The starting design was a 113-residue nanobody directed against a bacterial adenylyl-sulfate kinase. Everything described here, structures and binding effects alike, was predicted by computer and not measured.

The target sequence: MSAQEGFALWLTGIPASGKSSITRELVKQLHARHVSVVVLESDEMRKILTPAPTYSDEERSQFYRALVLIGALIIRNGVNVIFDATANKRAYRDQARQTINKFVEAYVICPQDICIQRDPKGIYAQAALKIATNVPGSQAAYEPPVNPELTLDGQALPSLEAARIVDNLKQLLYI

The starting nanobody, numbered sequentially along its chain and not by an antibody scheme: QVQLVESGGGLVQPGRSLRLSCAASGYTFSLRSMAWYRQAPGKQRELVASITKGSTPNYADSVKGRFTISRDNGKNTVYLQMNSLKPEDTAVYYCNVAGTNYWGQGTQVTVSS

The two are predicted to dock like this:
């Protein structure tokens, strides 16, 4: 008989919305409750899967299919997964919802102006430079979730937002 | 947009049965887990049962063996079959899209002799 499946939590939101800060706090709080979790963070996964990225629609589609497969394999073996990834198209995240039985989508909201000011990875600055120098390859549009399980405040304390996720998982009996 | 409408509540004697229904609209029902909660006067709302999109049920200890949750994705409806009802099952029962703040209006169940 197979082990009981793990849960998946997908943290989505525009770049610099606070996803990674919330993820770090969530991992701490889950560990305190003796809940094992693996984080699949898109920037780290890209270093291996697409080390010379083009960011075309085809490449993104392939990348997120691989990410979801990896997460699903971990989950079928009884380990919980956090997807820390913008995954700009709704379809990429919906693929995970269709594949994984115990799935939670958390939408981290942050006004774009605030995200641009933060810009810890230089993503917005590099995109602005490409536009200013007339370089092809505009940023892909972000499609928010329609009915996410949770909506989180990217400007709130990450520990408080992580606690809201833990409460949600408890209500669902996933922990 | 999301709309959940409960039905099937009423006044019944202990030991009898009721079947609650929740008609859902405004979202892709087949891809979402659903839950029934209840709230007795003066008490906190508590989970009664949940059912995954793959139809795997979970139950609170207080109702295991007496209540059965089920779903019909063709009718966008989730059900709660409540057998061997006890006075302590008296509450307003709410349908919920599991893990979200989308709730129905509730239906009253009263178990009294």
């Amino acid at each position: 008989m197979s082990a009981q499946e793990g849960f998946a939590l997908w943290l989505t939101g525009i770049p610099a919305s606070g996803k990674s800060s919330i993820t770090r706090e969530l991992v701490k709080q889950l560990h305190a409750r003796h809940v094992s979790v693996v984080v699949l963070e898109s920037d780290e996964m890209r270093k291996i899967l697409t080390p010379a990225p083009t960011y075309s629609d085809e490449e993104r589609s392939q990348f997120y299919r691989a990410l979801v497969l990896i997460g699903a394999l971990i989950i079928r073996n009884g380990v919980n997964v956090i997807f820390d990834a913008t995954a700009n198209k709704r379809a990429y995240r919906d693929q995970a919802r269709q594949t994984i039985n115990k799935f939670v989508e958390a939408y981290v909201i942050c006004p774009q102006d605030i995200c641009i000011q933060r810009d810890p990875k230089g993503i917005y600055a590099q995109a602005a430079l490409k536009i200013a120098t007339n370089v092809p390859g505009s940023q892909a549009a972000y499609e928010p979730p329609v009915n996410p399980e949770l909506t989180l405040d990217g400007q709130a304390l990450p520990s408080l937002e992580a606690a809201r996720i833990v409460d949600n998982l408890k209500q669902l009996l996933y922990i | 947009q999301v709309q959940l409408v409960e039905s099937g509540g009423g006044l019944v004697q202990p030991g009898r049965s009721l079947r609650l229904s929740c008609a859902a609209s405004g979202y892709t029902f087949s891809l979402r887990s659903m839950a029934w909660y209840r709230q007795a006067p003066g008490k906190q709302r508590e989970l009664v049962a949940s059912i995954t999109k793959g139809s795997t049920p979970n139950y609170a200890d207080s109702v295991k063996g007496r209540f059965t949750i089920s779903r019909d994705n063709g009718k966008n409806t989730v059900y709660l079959q409540m057998n061997s009802l006890k006075p302590e099952d008296t509450a307003v029962y709410y349908c919920n899209v599991a893990g979200t703040n989308y709730w129905g209006q509730g239906t009253q169940v009263t178990v009294s002799s």

All three of the nanobody's binding loops met the target. In CDR1, Leu31 lay against the target's helical Arg97 and Gln98. Its neighbor Arg32 formed a salt bridge with the target's Glu149 and a hydrogen bond to the backbone of Asn147, but also sat close to the like charge of Arg97. In CDR2, Thr52 hydrogen-bonded to the target's Asn101, and Lys53 to the backbone of Arg97 and Ile100. In CDR3, the backbone of Gly99 bonded to the target's Asn168, Thr100 rested on Glu149, and Tyr102 bonded to Asn147. From the framework, Leu47 touched the target's Leu173. Each step changed the incumbent, meaning the best design so far, and was compared with it.

The first step made three substitutions in the binder: tyrosine in place of Arg32, lysine in place of Gly54 and phenylalanine in place of Gly99. Predicted binding was stronger, and this became the incumbent. Tyr32 gave up the salt bridge but kept the hydrogen bond to the backbone of the target's Asn147, and it lay against Arg97, Asn147 and Glu149 without bringing two positive charges together. Where Gly54 had only grazed the target's Asn101, Lys54 pressed against it and bonded to it through its own backbone.

Position 99 traded its backbone hydrogen bond for a ring nestled among the target's Val104, Glu149, Leu150, Asn168, Leu169, Leu172 and Tyr174, a largely hydrophobic patch well suited to phenylalanine. Elsewhere, the binder's Ser33 and Thr56 gained hydrogen bonds to the target's Tyr174 and Asn101, respectively, and Leu47 reached Leu172. Because the substitutions came together, none can be given the credit alone.

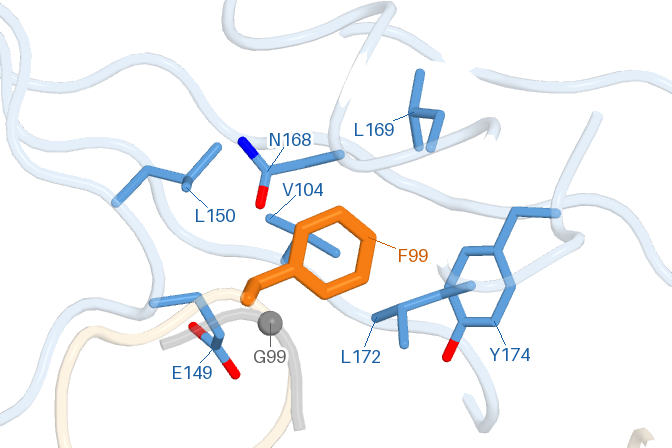
Phenylalanine in place of the binder's Gly99, among the target's Val104, Leu150, Leu169, Leu172 and Tyr174, with the old residue in gray, the new one in orange and the target's residues in blue. Each close-up shows one of several predicted models, with close polar atoms joined by dashes; a bond that most other predictions lack is treated as absent in the text.

Next came glutamine in place of Tyr32 in CDR1. Predicted affinity decreased sharply, and the variant could not be placed on the target with confidence. Tyrosine had offered a broad, flat surface to the target's Arg97, Asn147 and Glu149. Glutamine can form hydrogen bonds, but it is smaller and more flexible, which suggests that the ring mattered even in these polar surroundings.

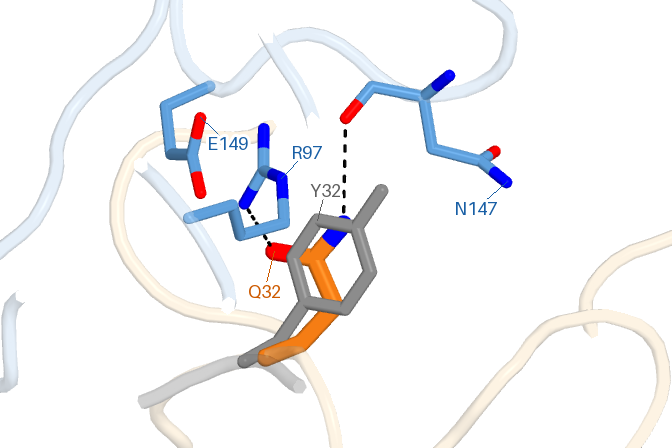
Glutamine in place of the binder's Tyr32, with the target's Arg97, Asn147 and Glu149.

Threonine in place of Ser50 in CDR2 was predicted to be very harmful. No reliable binding arrangement emerged, although the serine had only brushed the target's Leu172. So light a contact does not explain the result. Threonine adds a methyl group right beside the backbone, and there may have been no room for it.

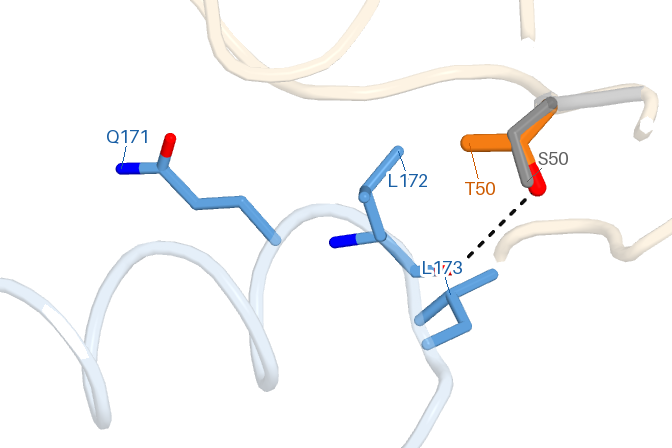
Threonine in place of the binder's Ser50, near the target's Gln171, Leu172 and Leu173.

With tyrosine in place of Ser33 in CDR1, predicted binding was far weaker. The serine had hydrogen-bonded to the target's Tyr174, while the variant had no dependable fit. Tyrosine also carries a hydroxyl, but at the far end of a large ring, so it probably could neither reproduce that short-range bond nor occupy the same space.

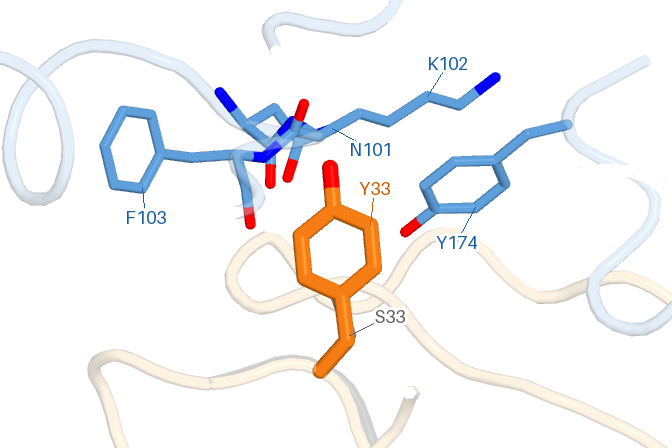
Tyrosine in place of the binder's Ser33, laid onto the earlier design's pose beside the target's Asn101, Lys102, Phe103 and Tyr174.

The following step tried lysine in place of the same Ser33, and it was computed to be highly unfavorable. The binder's position became uncertain once more. Lysine can donate hydrogen bonds, but exchanging a compact hydroxyl next to the target's Tyr174 for a long charged chain plausibly crowded the interface and put a charge where water could not easily reach it.

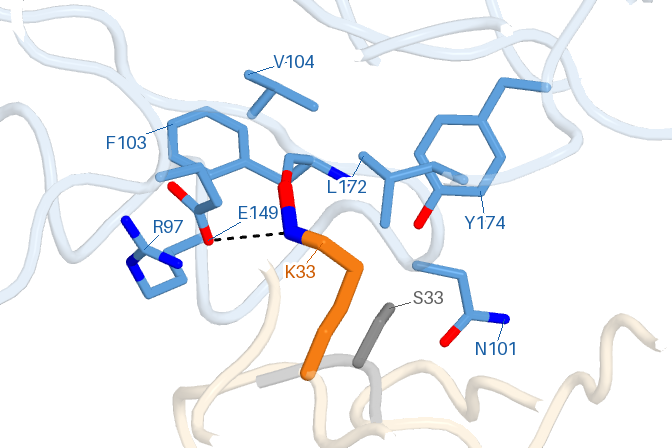
Lysine in place of the binder's Ser33, with target residues including Val104, Glu149, Leu172 and Tyr174.

Proline in place of Thr52 in CDR2 was predicted to impair binding severely. The threonine had hydrogen-bonded to the target's Asn101 and lain against both Asn101 and Lys102; with proline, no convincing complex formed in the prediction. Proline has no hydroxyl or backbone amide hydrogen to donate, and it restricts the backbone. It may therefore have both removed a bond and distorted the loop carrying the binder's Lys53 and Lys54.

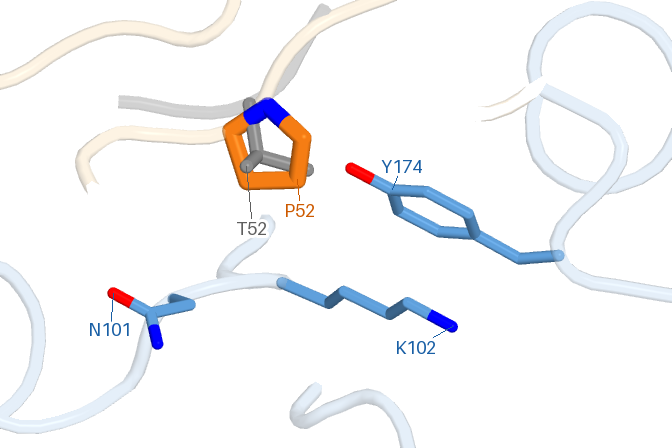
Proline in place of the binder's Thr52, with the target's Asn101, Lys102 and Tyr174.

In CDR3, lysine in place of Phe99 made predicted affinity decrease steeply. The ring had been seated against the target's Val104, Leu150, Leu169, Leu172 and Tyr174, whereas the lysine variant found no trustworthy orientation. The target's Glu149 might seem an inviting partner for a positive charge, but most of this patch is nonpolar and probably favors a side chain that sheds water easily.

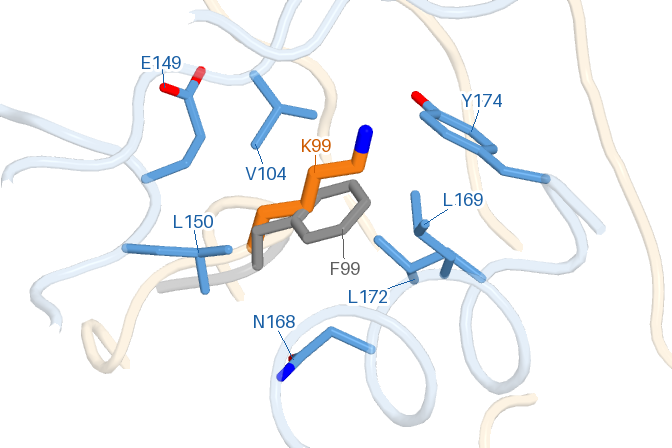
Lysine in place of the binder's Phe99, laid onto the earlier design's pose among the target's Val104, Glu149, Leu150, Leu169, Leu172 and Tyr174.

Glutamate in place of Tyr32 was predicted to be strongly harmful, leaving the binder without a well-defined seat. It could in principle have paired with the target's Arg97, but it would also have approached the negative Glu149. Since neutral glutamine had fared badly too, the simplest inference is that both lacked the tyrosine ring's broad contact, with repulsion a possible extra cost here.

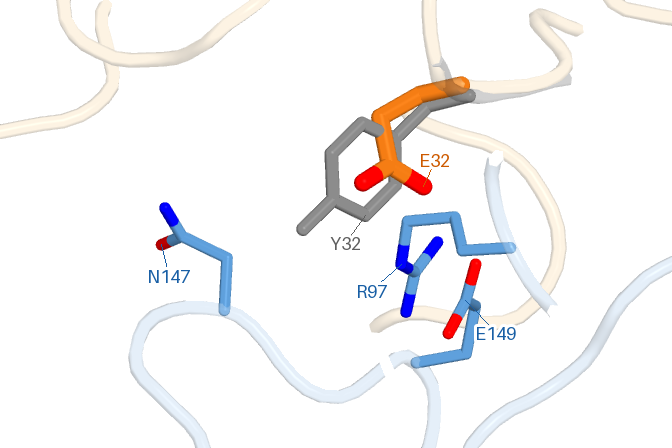
Glutamate in place of the binder's Tyr32, laid onto the earlier design's pose with the target's Arg97, Asn147 and Glu149.

Tyrosine in place of Gly26 in CDR1 gave much weaker predicted binding and no clear placement on the target. The glycine had made no consistent contact, so the interface offers no direct explanation. Glycine can adopt backbone angles that other residues find difficult, and replacing it may have reshaped the loop leading to the binder's Leu31, Tyr32 and Ser33.

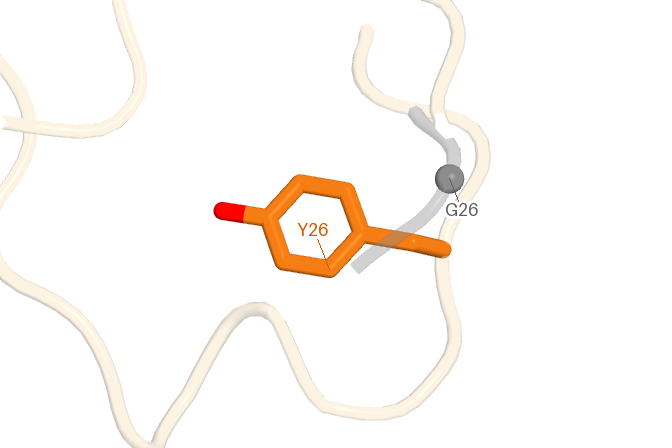
Tyrosine in place of the binder's Gly26, with no target residue close enough to be drawn.

Methionine in place of Tyr59, at the end of CDR2, was predicted to improve binding, and the variant became the incumbent. Both side chains only skimmed the target's Leu173. A flexible, nonpolar methionine is a reasonable neighbor for leucine, but the contacts were essentially the same and do not account for the gain.

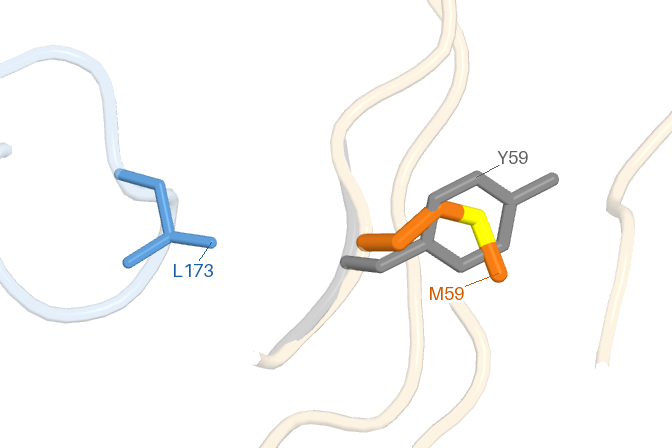
Methionine in place of the binder's Tyr59, beside the target's Leu173.

Glutamine in place of Phe99 was computed to be deeply unfavorable. Like the lysine variant, this one could not be positioned with any assurance. Glutamine is uncharged, so charge alone could not explain both results. More likely, neither flexible polar side chain could replace a hydrophobic ring against the target's Val104, Leu169 and Leu172.

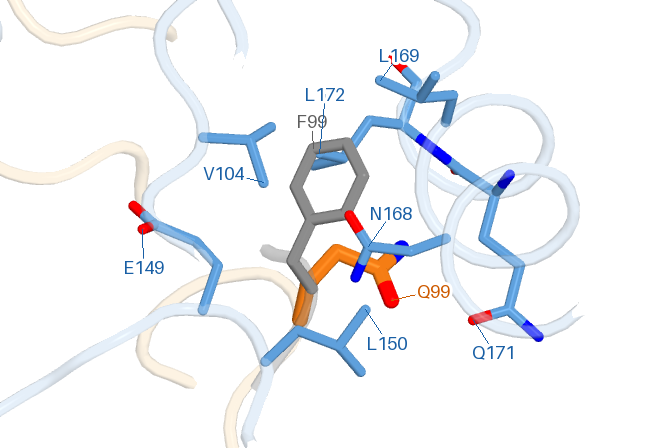
Glutamine in place of the binder's Phe99, with target residues including Val104, Leu150, Leu169 and Leu172.

Another step combined threonine in place of Tyr32, aspartate in place of Ser33 and glutamate in place of Thr52. Predicted affinity decreased drastically, and no credible complex was found. The changes removed the ring lying against the target's Arg97, Asn147 and Glu149, along with the hydroxyls that had bonded to Tyr174 and Asn101, and they added two negative charges. Each position had already proved sensitive, but the blame cannot be divided among these substitutions.

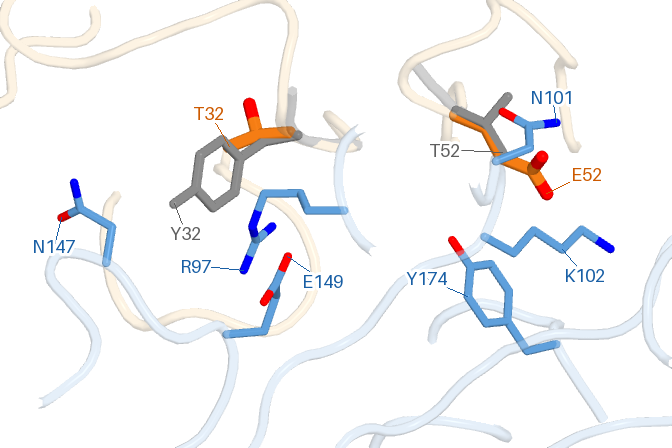
Threonine in place of the binder's Tyr32 and glutamate in place of its Thr52, laid onto the earlier design's pose with the target's Arg97, Asn101, Lys102, Asn147, Glu149 and Tyr174.

Lysine in place of the binder's Tyr102 in CDR3 was predicted to be helpful, and it was carried forward in the new incumbent. The tyrosine had hydrogen-bonded to the target's Asn147, while the lysine made no lasting contact. That bond was apparently dispensable, though its loss does not explain the improvement. Lysine is comfortable in water and may simply have suited the edge of the interface.

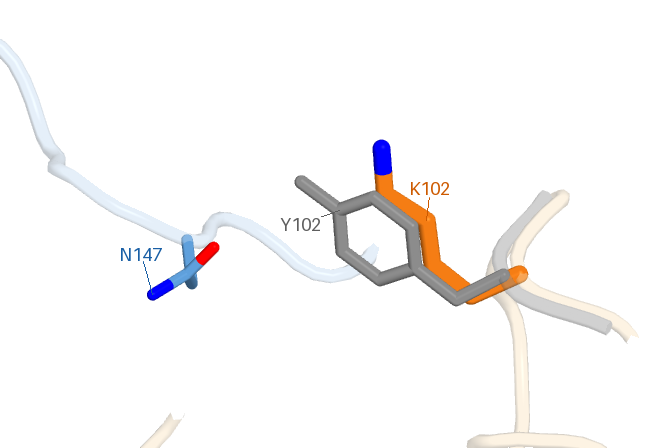
Lysine in place of the binder's Tyr102, near the target's Asn147.

With aspartate in place of Leu31 in CDR1, predicted binding was weaker. Leucine had lain against the target's Arg97 and Gln98, with its backbone hydrogen-bonded to Arg97. Aspartate still touched Arg97 but lost that bond and the Gln98 contact, and it formed no salt bridge in return. The binder's Asn58 also lost a hydrogen bond to the backbone of the target's Leu173. Covering this helix with a nonpolar side chain seemed to be worth more than offering it an opposite charge.

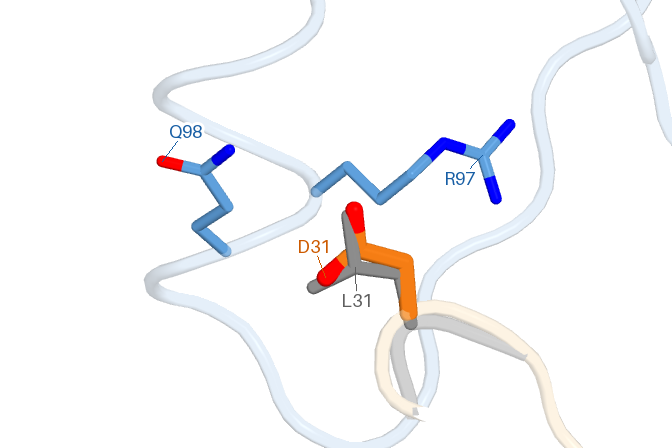
Aspartate in place of the binder's Leu31, with the target's Arg97 and Gln98.

Leucine in place of Ser33 was predicted to impair binding badly, with no secure fit to the target. Leucine cannot make serine's hydrogen bond to the target's Tyr174. Aromatic, charged and now aliphatic replacements had all fared poorly, and all were bigger than serine, which points to a tight space suited to a small hydroxyl.

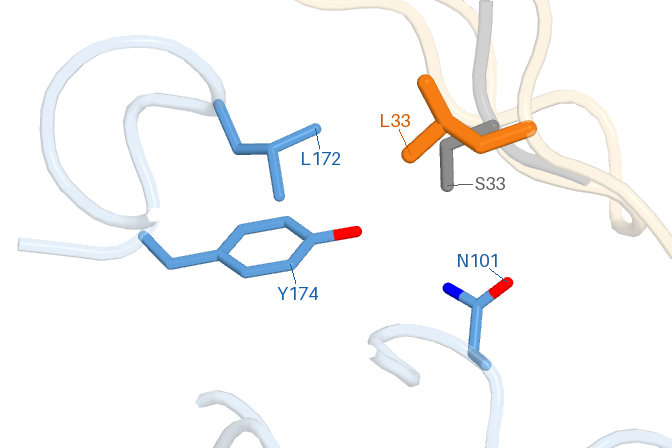
Leucine in place of the binder's Ser33, with the target's Asn101, Leu172 and Tyr174.

The best design overall was the incumbent carrying Tyr32, Lys54, Met59, Phe99 and Lys102. Its predicted binding was far stronger than that of the starting nanobody, and its interface was modelled with confidence.

Its sequence: QVQLVESGGGLVQPGRSLRLSCAASGYTFSLYSMAWYRQAPGKQRELVASITKKSTPNMADSVKGRFTISRDNGKNTVYLQMNSLKPEDTAVYYCNVAFTNKWGQGTQVTVSS

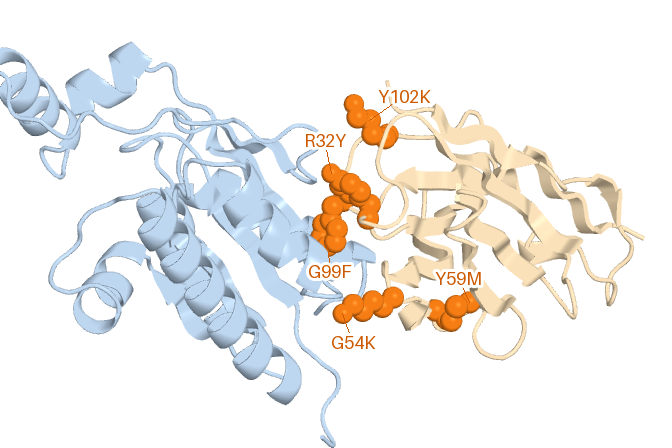
The whole final complex, with the target in pale blue, the binder in pale orange and the side chains that differ from the start as orange spheres.

For this target, the predictions favored a hydrophobic ring at binder position 99, set against the target's Val104, Leu169, Leu172 and Tyr174. Around it, the binder's Leu47 and Ala98 covered the target's Leu172, while Tyr37 hydrogen-bonded to Gln171 and Asn58 to the backbone of Leu173, though none of these was varied. In CDR1, the preferred pattern was leucine at 31 against the target's Arg97 and Gln98, tyrosine at 32 across Arg97, Asn147 and Glu149, and a small serine at 33 bonding to Tyr174. The favored CDR2 supplied hydrogen bonds, with Thr52, Lys54 and Thr56 gathered around the target's Asn101 and both Lys53 and Lys54 reaching the target's backbone. At the margins, methionine at binder position 59 and lysine at 102 were preferred for reasons the contacts did not reveal.

The predictions argued against flexible polar side chains at binder position 99, glutamine or glutamate at 32, aspartate at 31, bulk at 33 and proline at 52. They also advised care with the binder's Gly26 and Ser50, where substitution was very costly despite little or no contact with the target.